# Substitutions in a nanobody against a Sel1 repeat protein

The target was a Sel1 repeat family protein from Gloeobacterales cyanobacterium ES-bin-313.

Target sequence: MSALREGIEAFEEGSFSAALVLLEPFALQGNAQAQCLLGNIYHLNLGGLGDPSKALFWYLSASQQGYSVATNNLAGLYLSGECGVEKDANRSKELYLKAREQGFIHA

Starting nanobody, numbered sequentially: QVQLVESGGGLVQPGGRLRLSCAASGFTLRKYNVQWYRQSPGTERELVAAINSKDGSTDYGDSVKGRFTISRDNAKTTVYLEMNSLKPEDTATYYCSAFRLFFLYWGRGTQVTVSS

The two are predicted to dock like this:
Amino acid sequence: MSALREGIEAFEEGSFSAALVLLEPFALQGNAQAQCLLGNIYHLNLGGLGDPSKALFWYLSASQQGYSVATNNLAGLYLSGECGVEKDANRSKELYLKAREQGFIHA
Amino acid sequence: QVQLVESGGGLVQPGGRLRLSCAASGFTLRKYNVQWYRQSPGTERELVAAINSKDGSTDYGDSVKGRFTISRDNAKTTVYLEMNSLKPEDTATYYCSAFRLFFLYWGRGTQVTVSS
Repeated sequence: MSALREGIEAFEEGSFSAALVLLEPFALQGNAQAQCLLGNIYHLNLGGLGDPSKALFWYLSASQQGYSVATNNLAGLYLSGECGVEKDANRSKELYLKAREQGFIHA
Repeated sequence: QVQLVESGGGLVQPGGRLRLSCAASGFTLRKYNVQWYRQSPGTERELVAAINSKDGSTDYGDSVKGRFTISRDNAKTTVYLEMNSLKPEDTATYYCSAFRLFFLYWGRGTQVTVSS
């Protein structure tokens, strides 16, 4: 089992501190899935690890690589005005459309 | 088409009760971890309650522990927040959020006002 897969499994099990430690090296190396999961940990304060500025940073990093789920999550930040961004319904709409262009499919 | 919708907010007197509902349109909440957050103007969002999708375990913020209960219906399509012994400091917009791995959804919020 790869270290990336171990980090994803830790996230799914709710072991968010372990997930952060396992996923961060991959996020730093540009892995968009890891970046998106770090975004979720920091955004939702999972495991008490919340950090709005880091949530924005990681969602942006994954979205800039074309990772559609991160673009969708980023759109949500602008819809509500969270994580240091000002509420901007037009930008949110543009990002939701961009996520669909990047292949976003609701699951 | 895919969205979370909160309902059940309103005006209530101190000591009163409310039940909030969170329902998904276009997907099922069965596989999702669901949380309630609340936010007053000028503050950061605060976690109120959470229910885990895998084992159904729950967690609560310290300020609401013993007064609020998060639950799912039998079909696991709706998540509830039962709020008892409401206080003026519980006044906030309450948001439902659901996540599963990468996927994250938020509702638009429902207002709860506790006023004498």

All structures and binding outcomes here were predicted by computer, and none was measured in an experiment.

## Step 1: R to F at position 100, F to I at position 103

Predicted binding after these substitutions was far worse than that of the starting nanobody, which remained the baseline. In the binder's CDR3 loop, R100 had only grazed target A107, while F103 had rested against target V69, F104 and A107. The variant could not be placed reliably on the target, leaving the cause unclear.

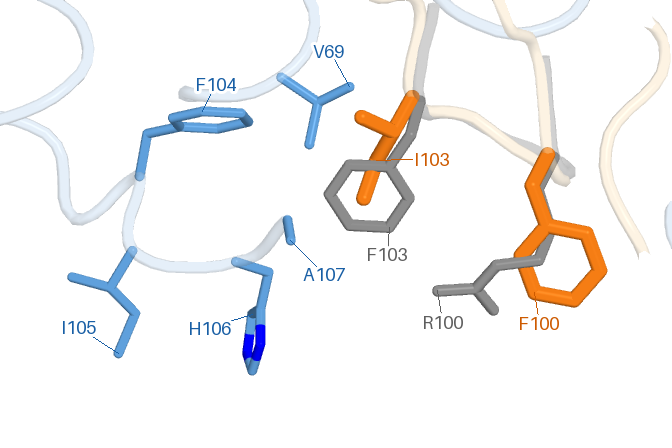
F to I at position 103 and R to F at position 100, with old side chains gray, new ones orange and target V69 and F104 to A107 blue. Here and below, any dashes link polar atoms that lie close in one sampled model; the description keeps to bonds found in a majority of the models.

## Step 2: N to S at position 33, F to G at position 102

With this pair swapped in, the nanobody ended up a much stronger predicted binder and became the baseline. Position 33 made no lasting target contact either way. Glycine gave up F102's packing against target Q33, C36, L37, Y67 and V69 but kept the backbone hydrogen bonds to target N40 and N73.

Meanwhile, binder Y32 reached target A107, and binder N52 and K54 reached target E12. Removing the ring may have let CDR1 and CDR2 settle closer.

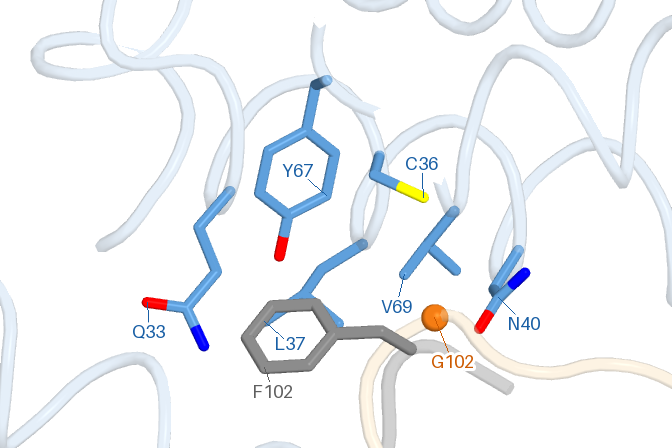
F to G at position 102, beside target Q33, C36, L37, N40, Y67 and V69.

## Step 3: Y to K at position 32, S to I at position 97

In a word, the prediction for this pair was worse, and by a lot. Binder Y32 had packed against target A107 and hydrogen-bonded to its backbone. Lysine instead formed a salt bridge with target E12, the binder shifted, and its N52, K54 and L101 lost their E12 contacts. Position 97 only brushed target L44 either way.

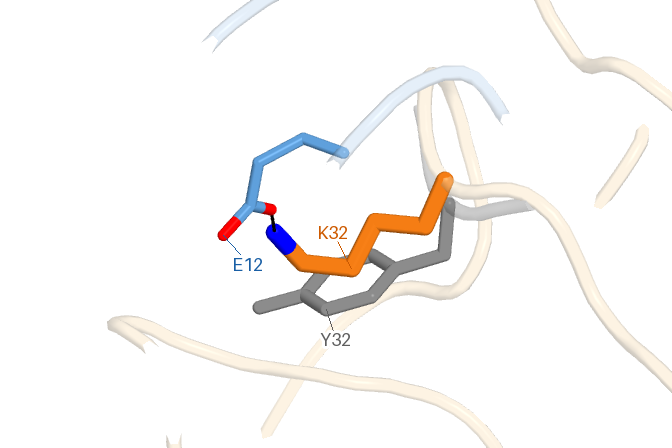
Y to K at position 32 near target E12, with the old binder overlaid on the new pose.

## Step 4: F to Y at position 99

Modelled binding with tyrosine was better than the baseline's, so the substitution was carried forward. Both rings lay against the target's hydrophobic F11, L44 and L46, and only phenylalanine also packed against target F16. The added hydroxyl found no evident partner, so the contacts did not explain the gain.

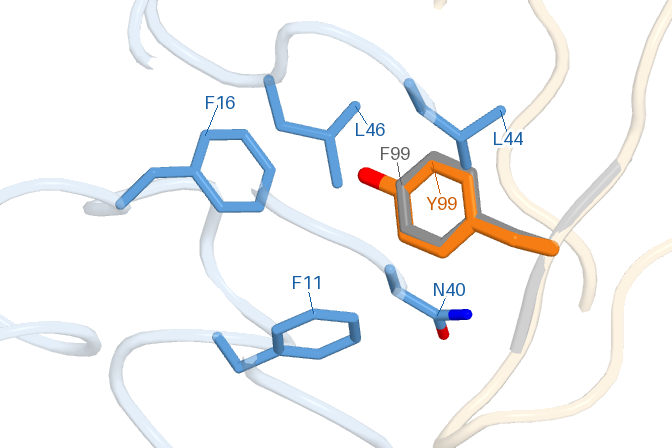
F to Y at position 99, among target F11, F16, N40, L44 and L46.

## Step 5: Y to L at position 32

Swapping in leucine left a much weaker predicted binder. The tyrosine's packing and hydrogen bond with target A107 disappeared, and binder F103 lost its hold on A107 too. Leucine is shorter and has no hydroxyl, which suggested that this CDR1 position needed tyrosine's reach and bonding ability.

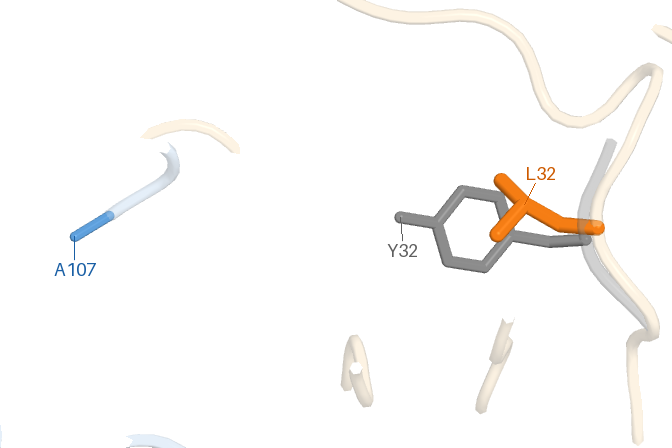
Y to L at position 32, with target A107.

## Step 6: N to R at position 52, G to F at position 102

The short verdict on these substitutions was a far worse prediction. Arginine lost N52's hydrogen bond to the backbone of target E12 and merely skimmed target E13 and G14. Phenylalanine recovered its old packing, but binder Y32 and K54 stopped packing against target A107 and E12, respectively, undoing contacts gained in step 2.

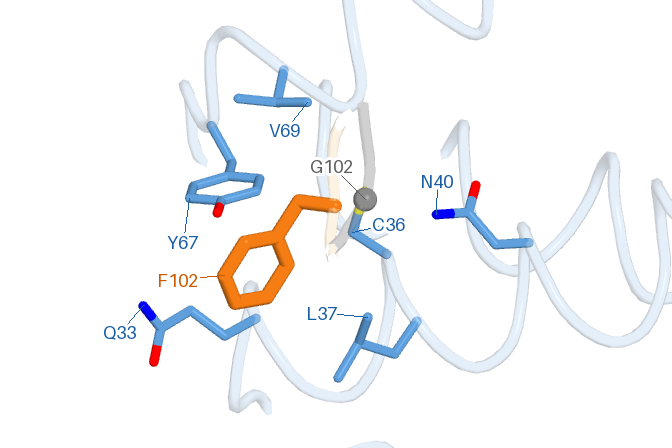
G to F at position 102, beside target Q33, C36, L37, N40, Y67 and V69.

## Step 7: Y to T at position 105

Computed binding with threonine fell far below the baseline's. Binder Y105 had hydrogen-bonded to target H106, whereas T105 made no steady contact, and binder F103 also came away from target V69 and A107. Threonine has a hydroxyl too, but probably on too short a side chain to span the gap.

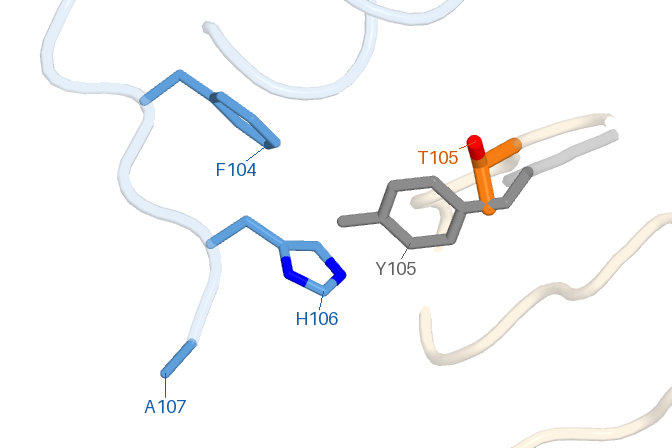
Y to T at position 105, near target F104, H106 and A107.

## Step 8: G to R at position 102

With arginine in place, the nanobody was predicted to bind much more weakly. R102 kept the backbone hydrogen bonds, packed against target C36, Y67 and V69, and hydrogen-bonded to Y67. Yet binder Y32 lost its packing against target A107, and binder N52 and K54 lost contacts with target E12. Bulk here apparently cost more in the other loops than it earned locally.

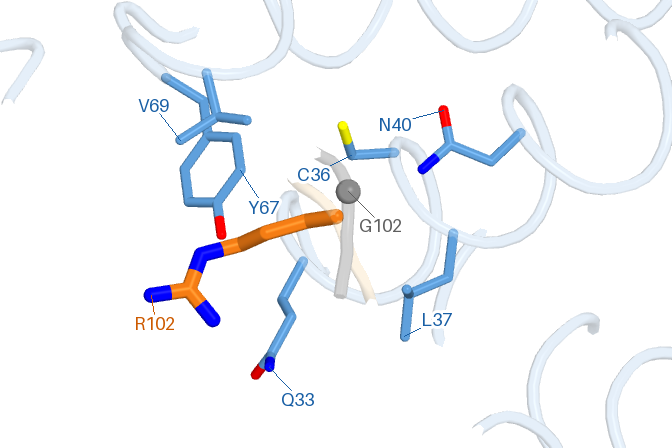
G to R at position 102, with target residues including C36, N40, Y67 and V69.

## Step 9: D to N at position 55

Summed up in a word, the predicted effect was better, and asparagine joined the baseline. D55, in CDR2, had made no stable target contact, while N55 hydrogen-bonded to the backbone of target E13. An amide can donate a hydrogen bond where a carboxylate cannot, and shedding a negative charge probably also suited this glutamate-rich stretch of the target.

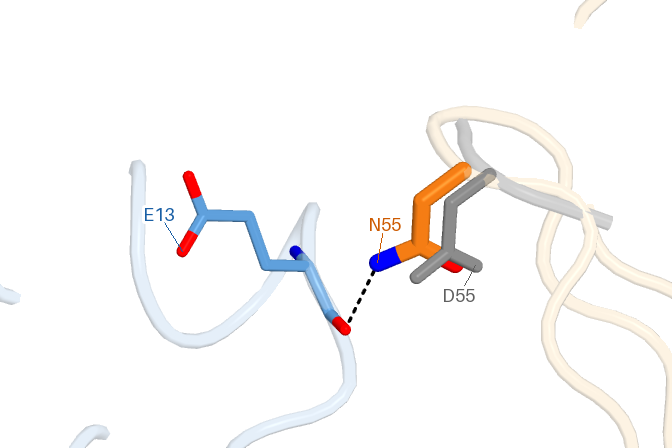
D to N at position 55, next to target E13.

## Step 10: L to H at position 101, L to F at position 104

Binding after this pair was predicted to be far poorer than the baseline's. Binder L101 had leaned on target E12, and binder L104 on target L44. No trustworthy arrangement emerged for the variant, so histidine's polarity and phenylalanine's bulk both remained possible causes.

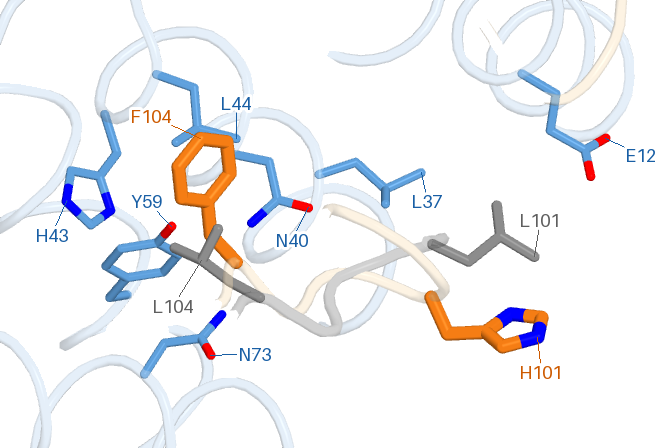
L to F at position 104 and L to H at position 101, overlaid on the earlier pose near target E12, H43 and L44.

## Step 11: S to Y at position 97, F to V at position 103

With these swapped in, the nanobody ended up binding about like the baseline in the prediction, and neither was kept. Y97 packed against target L44 and E82 and hydrogen-bonded to E82. V103 held on to target V69 and F104 but lost A107, and binder Y32 lost its hydrogen bond there. Gains and losses may have cancelled.

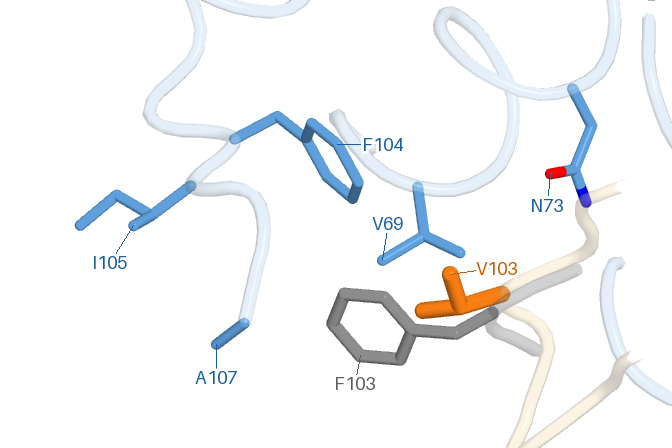
F to V at position 103, among target V69, N73, F104, I105 and A107.

## Step 12: Y to E at position 99, L to M at position 104

Put briefly, the computed result was much worse. Binder Y99 had covered target F11, L44 and L46, with binder L104 also against L44. The variant's placement was uncertain. A charge on that hydrophobic patch was a plausible cause, though methionine could have contributed.

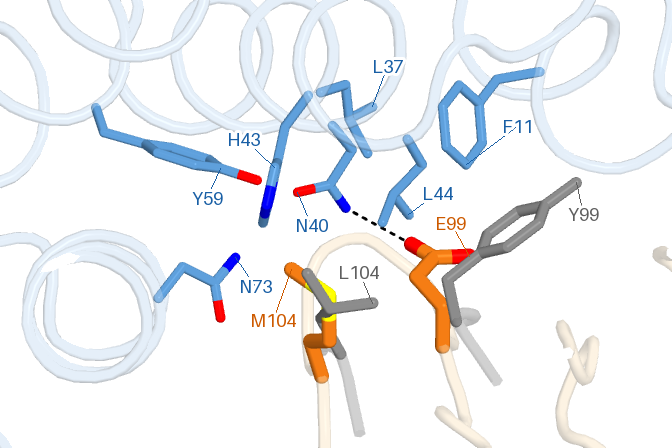
Y to E at position 99 and L to M at position 104, near target F11, H43 and L44.

## Step 13: Y to S at position 32, F to Y at position 103

Expected binding after these substitutions was far below the baseline's. Both original residues had contacted target A107, and the variant yielded no dependable structure of the complex. Serine probably lacked tyrosine's reach, but the new hydroxyl at 103 may also have suited target V69 and F104 poorly.

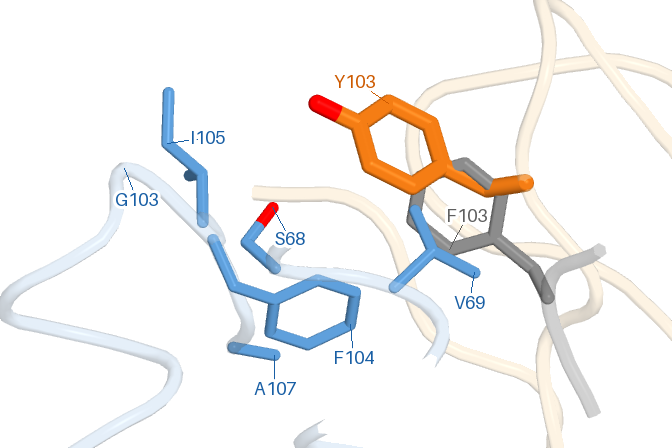
F to Y at position 103, with target residues including V69, F104 and A107.

## Step 14: L to M at position 101

Swapping in methionine left predicted binding roughly level with the baseline, so leucine stayed. M101 preserved the packing against target E12 and also reached target I8. A flexible hydrophobic side chain of similar size seemed acceptable here, though the extra contact brought no clear benefit.

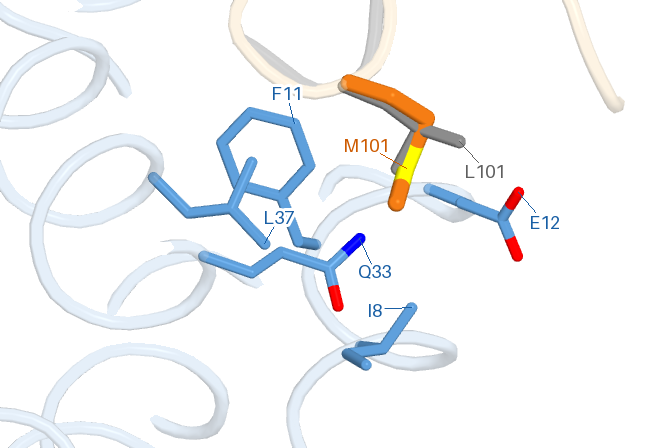
L to M at position 101, near target I8, F11, E12, Q33 and L37.

## Step 15: L to N at position 101, L to E at position 104

The word for this prediction was worse, by a wide margin. The leucines that had met target E12 and L44 gave way to a polar and a charged residue, and no convincing binding mode remained. Lost hydrophobic packing was a likely reason, though the two effects could not be separated.

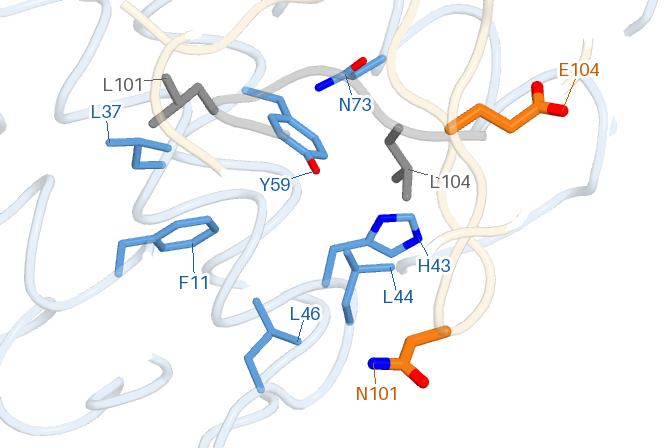
L to E at position 104 and L to N at position 101, near target F11, L37, H43 and L44.

## Step 16: Y to R at position 99, L to A at position 101

Modelled binding with this pair was much worse than the baseline's. The binder shifted, and R99 lay against target F11 and F16 without tyrosine's packing against target L44 and L46. A101 made only glancing contacts, and binder F103 lost target A107. Together, the new residues seemed to cover the hydrophobic surface poorly.

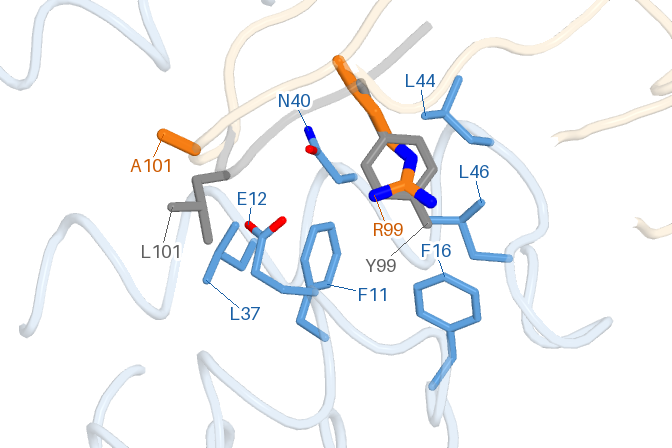
Y to R at position 99 and L to A at position 101, near target F11, E12, F16, L44 and L46.

## Step 17: G to L at position 102

Putting in leucine produced a far weaker predicted binder. L102 filled the patch phenylalanine had occupied, but its backbone bonded to target N40 without N73. Binder Y32 lost its hydrogen bond to target A107, and binder F103 left target V69. Once again, a side chain here appeared to disturb contacts elsewhere.

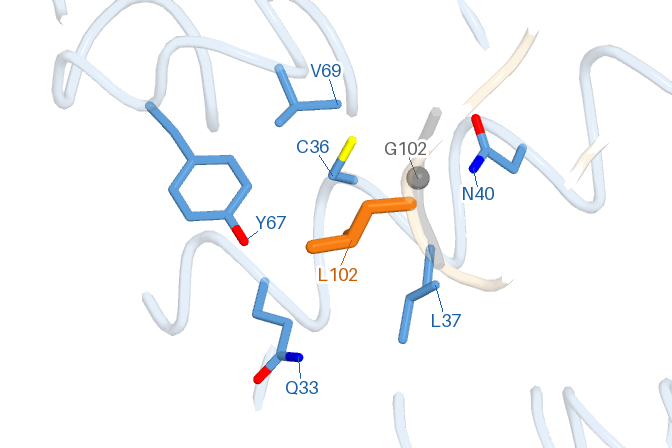
G to L at position 102, beside target Q33, C36, L37, N40, Y67 and V69.

## The final design

The best design was the baseline from step 9, predicted to bind far better than the start. It carried N to S at position 33, D to N at position 55, F to Y at position 99 and F to G at position 102.

Final sequence: QVQLVESGGGLVQPGGRLRLSCAASGFTLRKYSVQWYRQSPGTERELVAAINSKNGSTDYGDSVKGRFTISRDNAKTTVYLEMNSLKPEDTATYYCSAYRLGFLYWGRGTQVTVSS

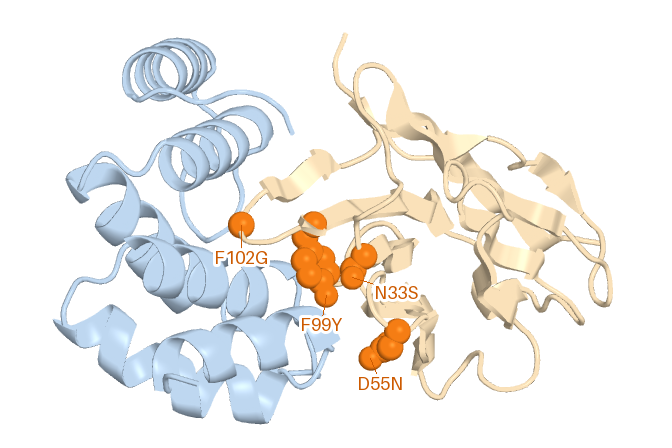
The final complex, with the target pale blue, the binder pale orange and side chains that differ from the start as orange spheres.

## What this target wants from a binder

In CDR3, the predictions favored hydrophobic side chains around a glycine at 102, whose backbone bonded to target N40 and N73. Tyrosine did best at 99, over target F11, L44 and L46, and leucine or methionine served at 101. Binder F103 sat against target V69, F104 and A107, and binder L104 against target L44, though neither was changed alone.

Around that core, the predictions favored hydrogen bonds from binder Y32 to target A107, from binder Y105 to target H106, and from the asparagines at 52 and 55 to the backbone of target E12 and E13. The final model also had salt bridges from binder K54 to target E9, E12 and E13, and from binder R45 to target E82, both untested by substitution.

The clearest things to avoid were bulk at 102 and shorter replacements for the tyrosines at 32 and 105. Paired substitutions also argued, less directly, against charge at 99 or 104 and small or polar residues at 101. Overall, the predictions favored keeping all three loops engaged over filling any one patch.